Scientist: This site asks a binder to do two things at once. Acidic helix residues call for positive charge, while a greasy patch nearby wants hydrophobic bulk, and lysines and another acid sit around the edge. How can one antibody Fv serve all of that? The target is a bacterial cytidyltransferase-like domain-containing protein.

Target sequence: MAKALVFGTFDVLHEGHKFFLTKAKELADELIAVVALDEYVEMIKKKKPVEDQYQRMENVRKTGIANEVVLSDKEIGTYIIVKEKNPDVIAFGYDQSELAEDFINWIKDNNLNIKTAVIDPFHPEQYKSSLLSK

Starting heavy and light chains: VH: QVQLQQSGPEVVKPGASVKMSCKASGYTFTSSYMHWVRQKPGQGLDWIGYIDPEDGKTDYDEKFKGKATLTSDTSTSTAYMELSSLRSEDTAVYYCAREVKGRFNRNFLHYWGQGTLVTVSS VL: DIVMTQSPDSLAVSLGERVTMNCKSSQSLESSDYNTSYLAWYQQKPGQSPKLLIYWVKFQRSGVPDRFSGSGSGTDFTLTISSVQAEDVAVYYCQQVKSGTTFGGGTKLEIK

This is the structural model for those sequences.
């Protein structure tokens, strides 16, 4: 069974988030969504999310797209959840280039074989190439 | 499992040099910086410097320039520190410590070796 | 160089007590990129190597018990142990990583 994994804040869930989750699900048989902790969102984005991490998790669960929804690791950048879930592919949004770069370094450090993919942004009347090529 | 295995204790005379090693395992050696830290008996921690094993680039605290030389051997996943012109005040435990490269990991020392005791005795 | 000053030099407490120890920097450690400061805390138990406990002021390293917490901003930082255990006997060091890196002088924690 192939597994895909995504990271996201998923604050105030919208159609773009649903598109992202759906496209990530298409890469595998199962999808695991990892929801960012409130503390790390606040640190990085310099403001609190509108909804707390548990509400953000529940909103993702309610879409029915992901097979499993979990919180991110207590220690950012360790990717313990990735080792535990052992996904075949990790999909990144077009706006997650810094996270993607950090993960690629982590793969190298751990000598792992996990594929990466970039999901184009939600545009109902358009299609787009990968943002990593830009 | 990450491990930093340092070379054994050294007893040397004033004026001598010593070269100690730090063998890394459980991770990709070139994916992290290797730092060195001194702890004199009963005292705190002094940062010495680091080496990037990927390209050999080093940086040193000013008081260790000309005193410490950091090198590494990627084929054996081993970092080295040589201390020159040793004096009695250089008696200390010397630690290697790994900084995992990453967006949020700048200069935080995630894993430490067991330390190498260097005793400078006349 | 940024000088790191810790206080007290030592303290002795009973098991289960709440402990605070302080770290002060000679310059602001605020990050321009993130909503936090360039500060970490390390624990060194007798005869052992230092161990990273907390980084970016308040974020626990994996495996660190929840009783350890960090707080502060600017130049003033605190490590708190909410209920001291026997295994917490150690020297605690703060570290700045804003400009090079320097450590504080340490606070020794003992059980009376």
């Amino acid at each position: 069974m192939a597994k895909a994994l995504v990271f996201g804040t998923f604050d105030v869930l919208h159609e773009g988030h649903k598109f992202f989750l759906t496209k990530a699900k298409e890469l595998a048989d199962e999808l695991i969504a990892v929801v960012a902790l409130d503390e790390y969102v606040e640190m990085i984005k310099k403001k609190k999310p509108v909804e707390d991490q548990y509400q953000r998790m529940e909103n993702v669960r309610k879409t029915g797209i992901a097979n499993e929804v979990v919180l991110s690791d207590k220690e950012i950048g360790t990717y313990i959840i990735v080792k535990e879930k052992n996904p075949d592919v990790i999909a990144f949004g077009y706006d997650q280039s810094e996270l993607a770069e950090d993960f690629i370094n982590w793969i190298k450090d751990n000598n792992l074989n996990i594929k990466t993919a970039v999901i184009d942004p939600f545009h109902p009347e358009q299609y787009k190439s990968s943002l990593l090529s830009k | 499992q990450v491990q930093l295995q340092q070379s054994g204790p050294e007893v040397v005379k004033p004026g001598a040099s010593v070269k100690m090693s730090c063998k890394a395992s459980g991770y990709t050696f070139t994916s992290s910086y290797m730092h060195w830290v001194r702890q004199k008996p009963g005292q705190g921690l002094d940062w010495i410097g680091y080496i990037d094993p990927e390209d050999g680039k080093t940086d040193y605290d000013e008081k260790f320039k000309g005193k410490a030389t950091l090198t590494s051997d990627t084929s054996t996943s081993t970092a080295y520190m040589e201390l020159s012109s040793l004096r009695s005040e250089d008696t200390a435990v010397y630690y290697c410590a790994r900084e995992v490269k990453g967006r949020f990991n700048r200069n935080f020392l995630h894993y430490w070796g067991q330390g190498t005791l260097v005793t400078v005795s006349s | 160089d940024i000088v790191m000053t810790q206080s007290p030099d030592s303290l002795a407490v009973s098991l289960g007590e709440r402990v605070t120890m302080n770290c002060k920097s000679s310059q602001s450690l605020e990050s321009s990129d993130y909503n936090t400061s360039y500060l970490a805390w390390y624990q060194q138990k007798p005869g052992q190597s230092p161990k990273l406990l907390i980084y970016w002021v308040k974020f626990q390293r994996s495996g660190v018990p929840d009783r350890f917490s960090g707080s502060g901003s600017g130049t003033d930082f605190t490590l708190t142990i909410s209920s001291v255990q026997a295994e917490d006997v150690a020297v605690y060091y703060c570290q700045q990583v804003k400009s090079g890196t320097t450590f504080g002088g340490g606070t020794k924690l003992e059980i009376k």

Colleague: Everything we discuss, structures and rankings alike, is computed; no one has measured binding here. Residues are numbered sequentially along each chain. On the target, Glu98, Glu101, Asp102 and Asp109 supply the acid, Met43, Ile44 and Ile76 the grease, and Lys46, Lys74 and Glu75 the mixed rim. The starting design is the first incumbent.

Scientist: The first candidate carries heavy Thr28→Leu + light Ser62→Ala, in CDR-H1 and CDR-L2. How does it fare?

Colleague: It draws level with the incumbent in silico, so the incumbent stays. Heavy Thr28 uses its side chain to hydrogen-bond the backbone of target Lys108 and Asp109; Leu28 cannot, though its own backbone still bonds Asp109. Light Ser62 loses its side-chain hydrogen bond to Glu75, but Ala62 keeps the backbone one. Those surviving backbone bonds may be why so little changes.

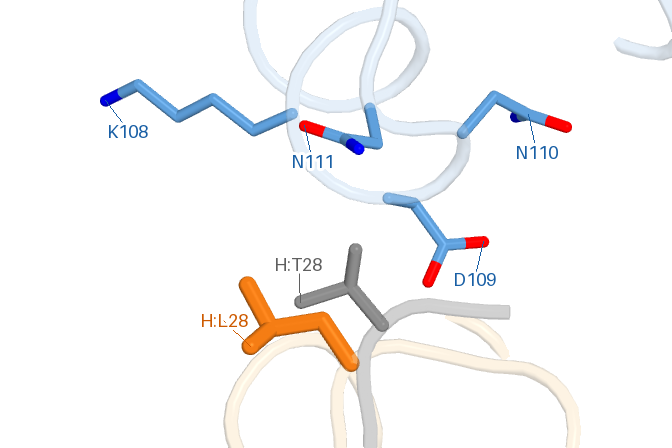
Heavy Thr28→Leu near target Lys108, Asp109, Asn110 and Asn111, with the old side chain gray, the new one orange and the target blue. Throughout, dashed lines are the polar contacts of just the one model drawn; the text counts only contacts that most of the models share.

Scientist: Next, light Asp33→Glu + light Phe59→Gly, in CDR-L1 and CDR-L2?

Colleague: This candidate underperforms by a wide margin in silico and is dropped. Light Phe59 packs against target Glu39, Tyr40 and Met43, whereas Asp33 only grazes Lys46. The model finds no dependable pose for the new pair, so its contacts can't be read. Losing the aromatic ring probably hurts, since glycine has no side chain to fill the space, but the pair leaves the blame unassigned.

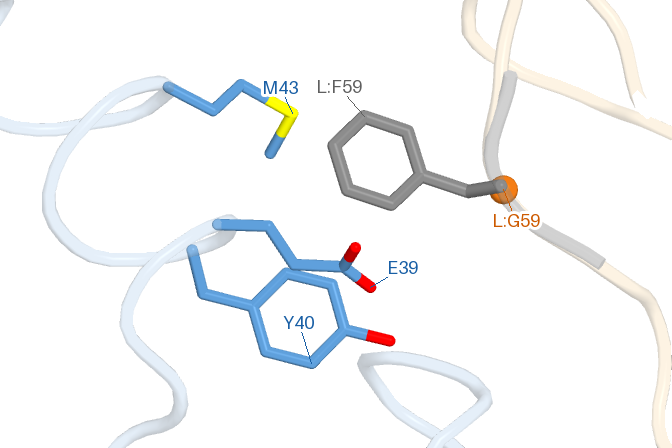
Light Phe59→Gly beside target Glu39, Tyr40 and Met43.

Scientist: Light Ser62→Tyr puts a large ring where the serine was. Does size matter there?

Colleague: Hardly: it ranks even with the incumbent in silico, which remains in place. Tyr62 gives up the serine side chain's hydrogen bond to Glu75, keeps the backbone one, and packs against Ile80 instead. The new hydrophobic contact plausibly offsets the lost polar one.

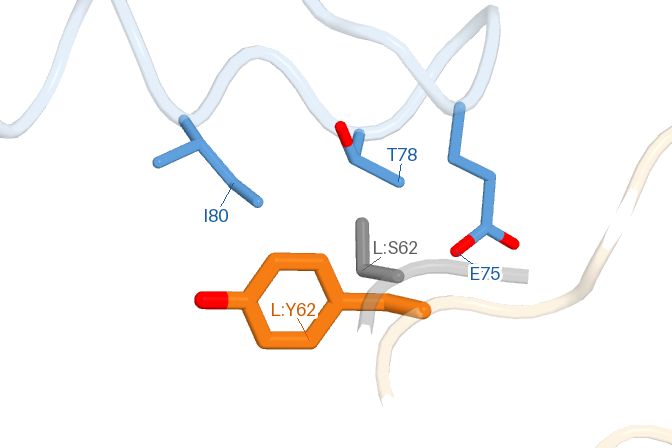
Light Ser62→Tyr with target Glu75, Thr78 and Ile80.

Scientist: In CDR-H3, heavy Arg103→Lys keeps the charge and changes the shape. What happens?

Colleague: No real difference in silico, and the incumbent holds. Arg103 forms a salt bridge with target Glu98, packs on Glu98 and Asp102, and hydrogen-bonds Asp102 through its backbone. Lys103 retains only the salt bridge. Keeping the positive charge next to Glu98 may be what matters most.

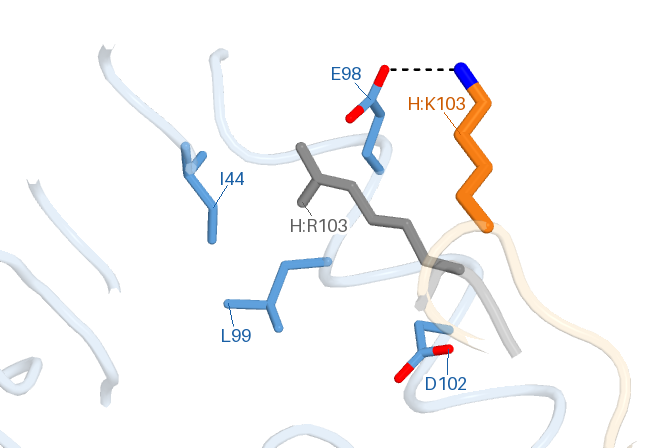
Heavy Arg103→Lys facing target Ile44, Glu98, Leu99 and Asp102.

Scientist: And heavy Gly26→Gln + heavy Gly102→Arg, one in CDR-H1 and one in CDR-H3?

Colleague: It outperforms in silico and becomes the incumbent. Position 26 has no steady target contact before or after. Gly102 barely meets Asp102, but Arg102 forms a salt bridge with it, packs on Asp102, Asn105 and Trp106, and hydrogen-bonds the backbone of Gly77. A long cation suits this acidic helix, so the contacts point to Arg102, although the pair was never split.

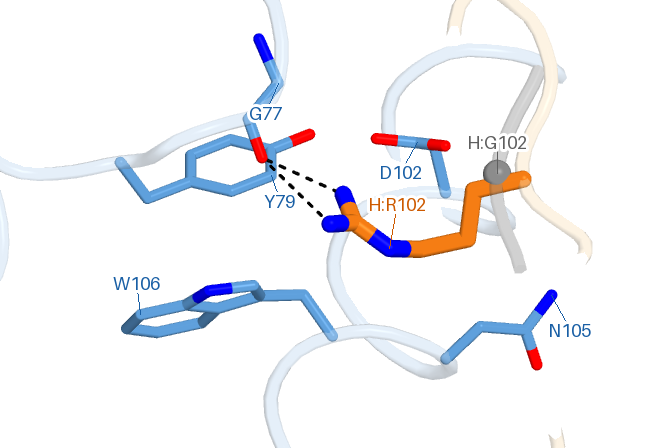
Heavy Gly102→Arg among target Gly77, Tyr79, Asp102, Asn105 and Trp106.

Scientist: Now heavy Arg102→Tyr + light Trp56→Ile, the second in CDR-L2?

Colleague: The candidate falls far behind the incumbent in silico. Arg102 has the contacts just described, and light Trp56 packs on target Met43. No trustworthy pose emerges for the replacements. Tyrosine can't supply arginine's charge to Asp102, and isoleucine is smaller than tryptophan; either loss could contribute.

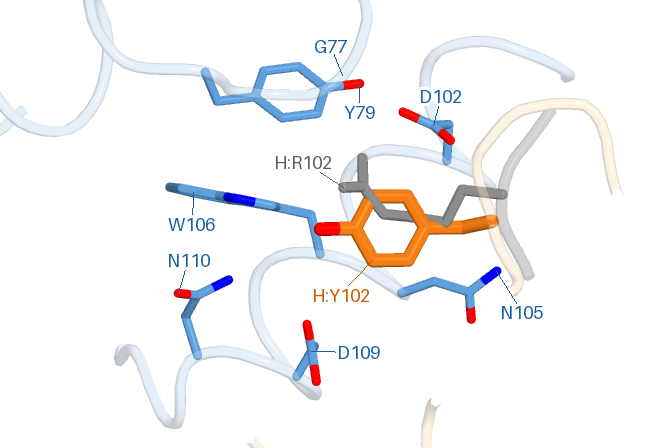
Heavy Arg102→Tyr near target Gly77, Tyr79, Asp102, Asn105, Trp106, Asp109 and Asn110.

Scientist: Light Asp33→Glu + light Tyr34→Glu changes two neighbors in CDR-L1. The result?

Colleague: It underperforms in silico, so the incumbent carries on. Glu33 still only brushes Lys46. Tyr34 lightly touches Met43, Ile44 and Lys46, while Glu34 reaches only Met43, and weakly. Nearby, light Asn35 loses its backbone-to-backbone hydrogen bond with Met43. A charged carboxylate is probably a poor match for Met43 and Ile44, though the substitutions came together.

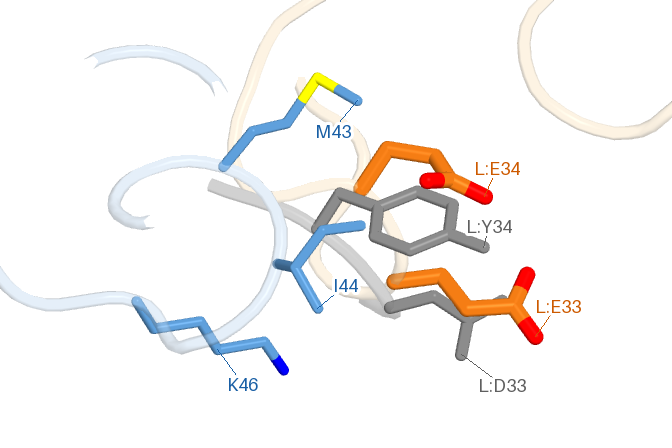
Light Asp33→Glu and Tyr34→Glu with target Met43, Ile44 and Lys46.

Scientist: What of light Asp33→Glu + light Lys58→Arg?

Colleague: They come out about equal in silico, with no change of incumbent. Lys58 packs on target Glu39 and forms a salt bridge with it; Arg58 merely skims Glu39 and Met43. That bridge seems dispensable in this context. Glu33 again grazes Lys46, which suggests that it isn't the main fault in the earlier pairs containing it.

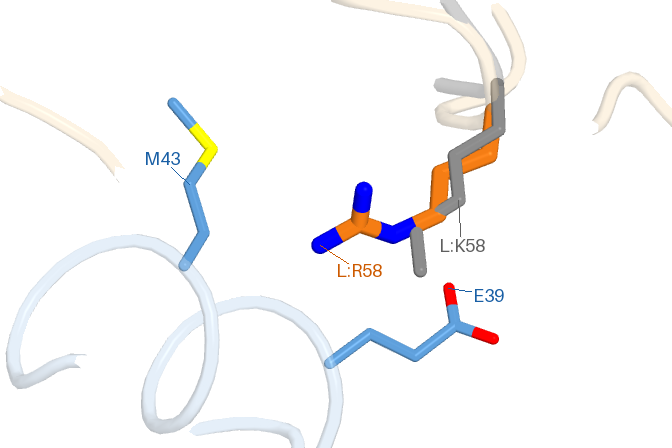
Light Lys58→Arg by target Glu39 and Met43.

Scientist: Heavy Arg98→Tyr + heavy Arg103→Trp trades two CDR-H3 cations for aromatics. Better or worse?

Colleague: Worse: it underperforms in silico. Arg98 has a salt bridge with target Asp109, and Tyr98 has no steady contact. Trp103 packs on Glu98, Leu99 and Asp102 but lacks Arg103's salt bridge with Glu98. Giving up two positive charges beside acids is the likely cost, with the share of each unknown.

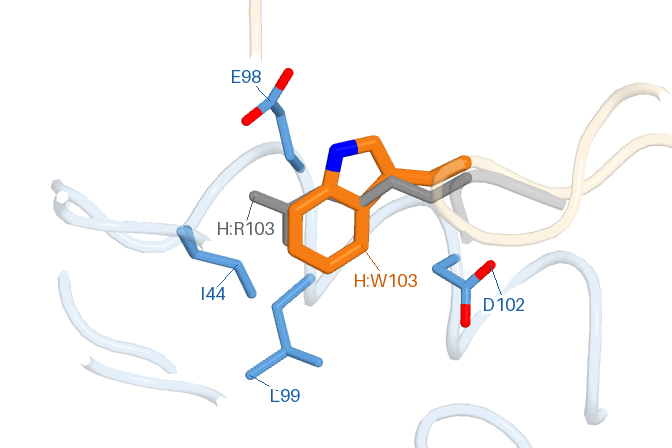
Heavy Arg103→Trp against target Ile44, Glu98, Leu99 and Asp102.

Scientist: Light Thr36→Ser in CDR-L1 removes just a methyl group. Does that register?

Colleague: Yes, it outperforms in silico and is the new incumbent. The contacts don't say why: Thr36 and Ser36 both pack on target Met43, and nothing else listed shifts. Serine's smaller size may ease the fit, but that is only a guess.

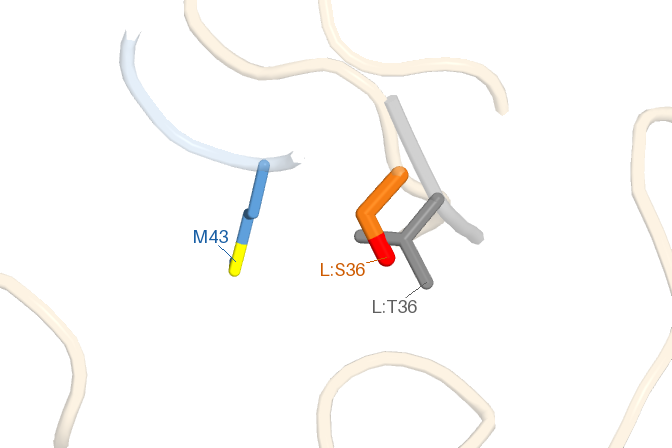
Light Thr36→Ser at target Met43.

Scientist: Then heavy Tyr27→His + light Arg61→Gly, in CDR-H1 and CDR-L2?

Colleague: A steep drop in silico; the incumbent survives. Tyr27 barely meets Asp109, while His27 packs on Asn111. At light 61, both arginine and glycine only brush Glu75. The larger losses lie elsewhere: heavy Arg98 gives up its salt bridge with Asp109, and heavy Thr28 its backbone hydrogen bond there. The heavy chain's hold on Asp109 appears disturbed, but which substitution causes it is unresolved.

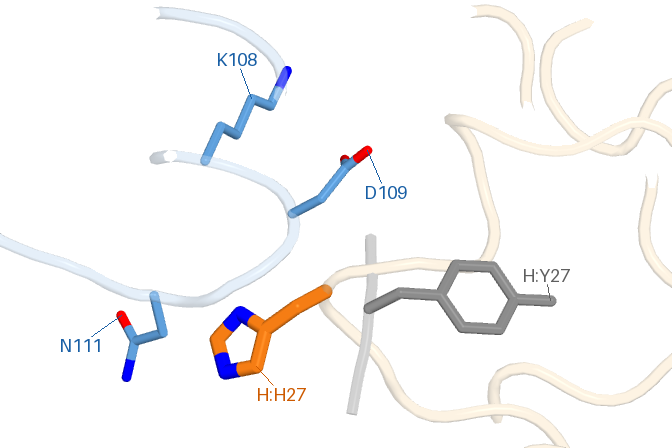
Heavy Tyr27→His near target Lys108, Asp109 and Asn111, with the old binder laid onto the new pose.

Scientist: Heavy Phe104→Glu puts an acid in the middle of CDR-H3. What follows?

Colleague: It trails the incumbent badly in silico. Phe104 packs on target Met43, Ile44 and Ile76; Glu104 has no steady contact at all. Light Tyr55 and Phe59 now pack on Ile76, without rescuing the ranking. A charged side chain is a poor substitute for an aromatic one on a hydrophobic patch, and here a single substitution carries the whole effect.

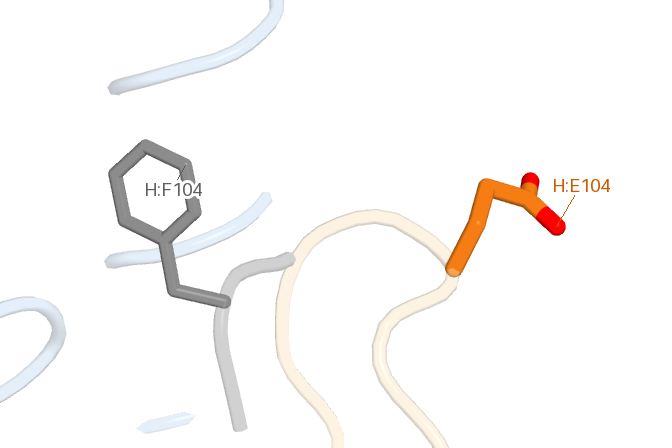
Heavy Phe104→Glu, with the old binder laid onto the new pose and no target residue close enough to be drawn.

Scientist: Heavy Phe108→Tyr, later in the same loop, adds only a hydroxyl. Is it neutral?

Colleague: No, it underperforms in silico. Neither side chain has a steady target contact, so the effect must be indirect. Heavy Thr28 loses its backbone hydrogen bond to Asp109, and light Tyr55 its hydrogen bond to Glu75. The added polar group may unsettle the loop's own packing, though these contacts can't prove it.

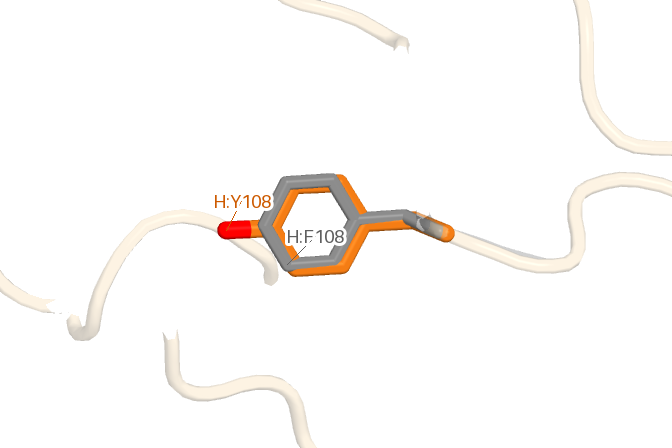
Heavy Phe108→Tyr, with no target residue close enough to be drawn.

Scientist: Heavy Arg98→Tyr + heavy Arg102→Lys keeps a cation at 102. Is that enough?

Colleague: Far from it; the candidate underperforms heavily in silico. Tyr98 again lacks the salt bridge with Asp109. Lys102 makes no steady contact, losing Arg102's salt bridge with Asp102, its packing on Asn105 and Trp106, and its hydrogen bond to the backbone of Gly77. Charge alone may not replace arginine's larger, multiply bonding head group, but Tyr98 shares the suspicion.

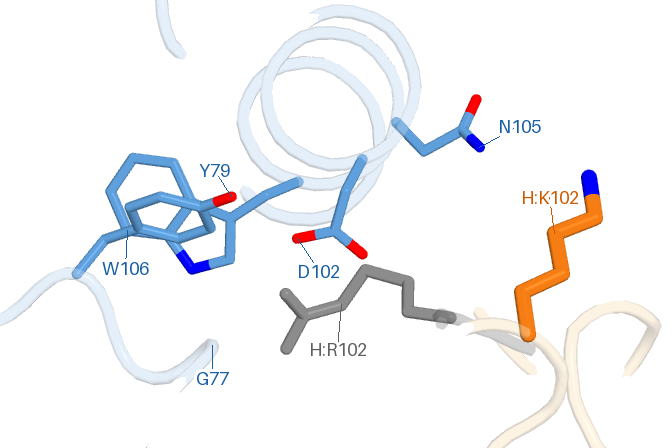
Heavy Arg102→Lys among target Gly77, Tyr79, Asp102, Asn105 and Trp106.

Scientist: Light Tyr55→Gln, in the framework beside CDR-L2?

Colleague: It matches the incumbent in silico and replaces nothing. Tyr55 packs on and hydrogen-bonds target Glu75, which Gln55 hardly touches. Light Arg61 steps in, packing on Glu75 and forming a salt bridge, and that probably compensates.

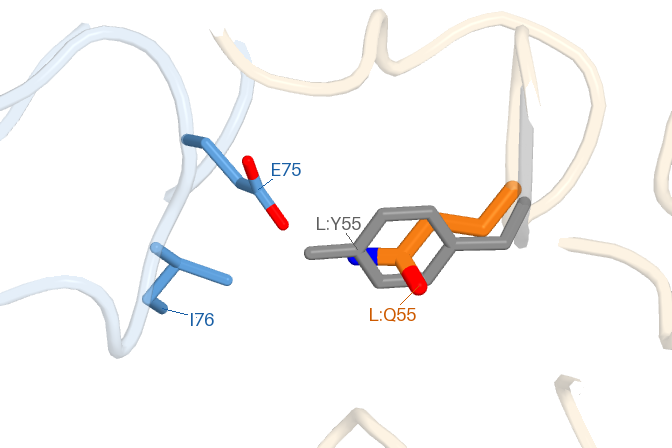
Light Tyr55→Gln near target Glu75 and Ile76.

Scientist: Heavy Val100→Pro + heavy Phe104→Trp, both in CDR-H3?

Colleague: This one outperforms in silico and takes over as the incumbent. Position 100 has no steady target contact either way. Phe104 packs on Met43, Ile44 and Ile76; Trp104 leaves Met43, keeps both isoleucines and adds Leu99 and Asp102. Heavy Arg103 also gains a salt bridge with Glu101, and heavy Asn105 a hydrogen bond to the backbone of Ile76. The larger aromatic surface plausibly helps, but proline's part is untested.

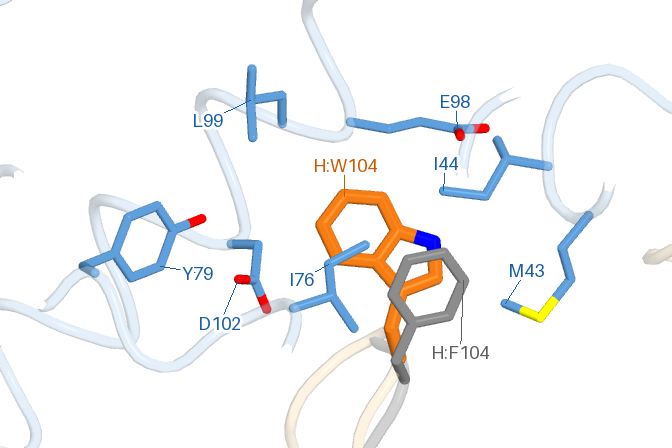
Heavy Phe104→Trp with target Met43, Ile44, Ile76, Tyr79, Glu98, Leu99 and Asp102.

Scientist: Light Tyr34→Phe removes only a hydroxyl. Does the ring suffice?

Colleague: Not quite: it underperforms in silico. Phe34 still packs on Met43 and Ile44 as Tyr34 does, so the local contacts don't explain the result. The visible change is across the interface, where heavy Arg103 loses its salt bridge with Glu101 and its contacts with Asp102. The hydroxyl may matter indirectly.

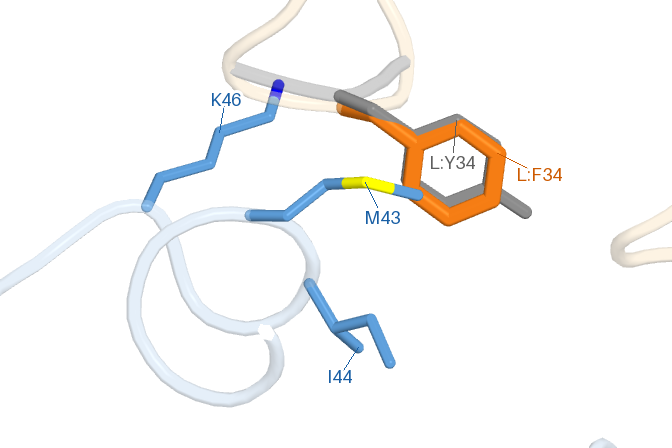
Light Tyr34→Phe by target Met43, Ile44 and Lys46.

Scientist: So which design leads overall?

Colleague: The one with heavy Gly26→Gln, Val100→Pro, Gly102→Arg and Phe104→Trp, plus light Thr36→Ser. It far outperforms the starting design in silico, with a confidently predicted interface.

Final heavy and light chains: VH: QVQLQQSGPEVVKPGASVKMSCKASQYTFTSSYMHWVRQKPGQGLDWIGYIDPEDGKTDYDEKFKGKATLTSDTSTSTAYMELSSLRSEDTAVYYCAREPKRRWNRNFLHYWGQGTLVTVSS VL: DIVMTQSPDSLAVSLGERVTMNCKSSQSLESSDYNSSYLAWYQQKPGQSPKLLIYWVKFQRSGVPDRFSGSGSGTDFTLTISSVQAEDVAVYYCQQVKSGTTFGGGTKLEIK

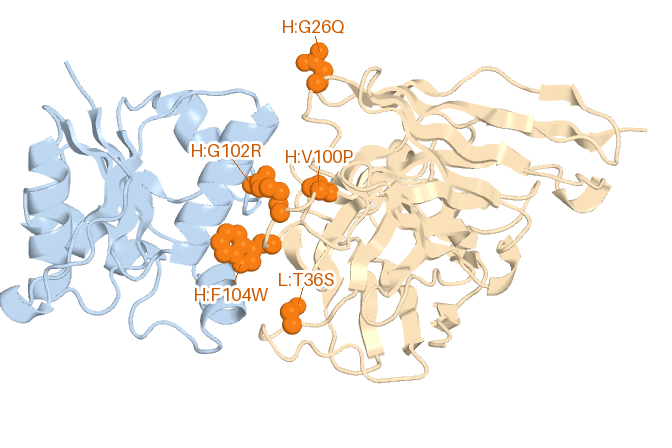
The whole final complex, target pale blue and binder pale orange, with side chains that differ from the start as orange spheres.

Scientist: What does this target want from a binder, then?

Colleague: The predictions favor a heavy chain that brings both charge and grease. At 104 they want a large aromatic for Ile44 and Ile76, and clearly not an acid; tryptophan looks best, though it arrived with Pro100. At 102 they favor arginine for Asp102, with lysine and tyrosine failing only in pairs. A cation at 103 suits Glu98, and lysine serves about as well as arginine. Arg98 is worth keeping for Asp109, since both pairs that replaced it with tyrosine lost ground.

Scientist: And the light chain?

Colleague: Around Met43, they favor Tyr34 over phenylalanine and Ser36 over threonine, both from single substitutions. Keeping Phe59 and Trp56 is prudent, though each was tested only in a pair. The rim by Glu75 is forgiving: position 62 accepts serine or tyrosine, and 55 accepts tyrosine or glutamine. Avoid treating residues without target contacts as free to change, because heavy Phe108→Tyr alone costs predicted performance.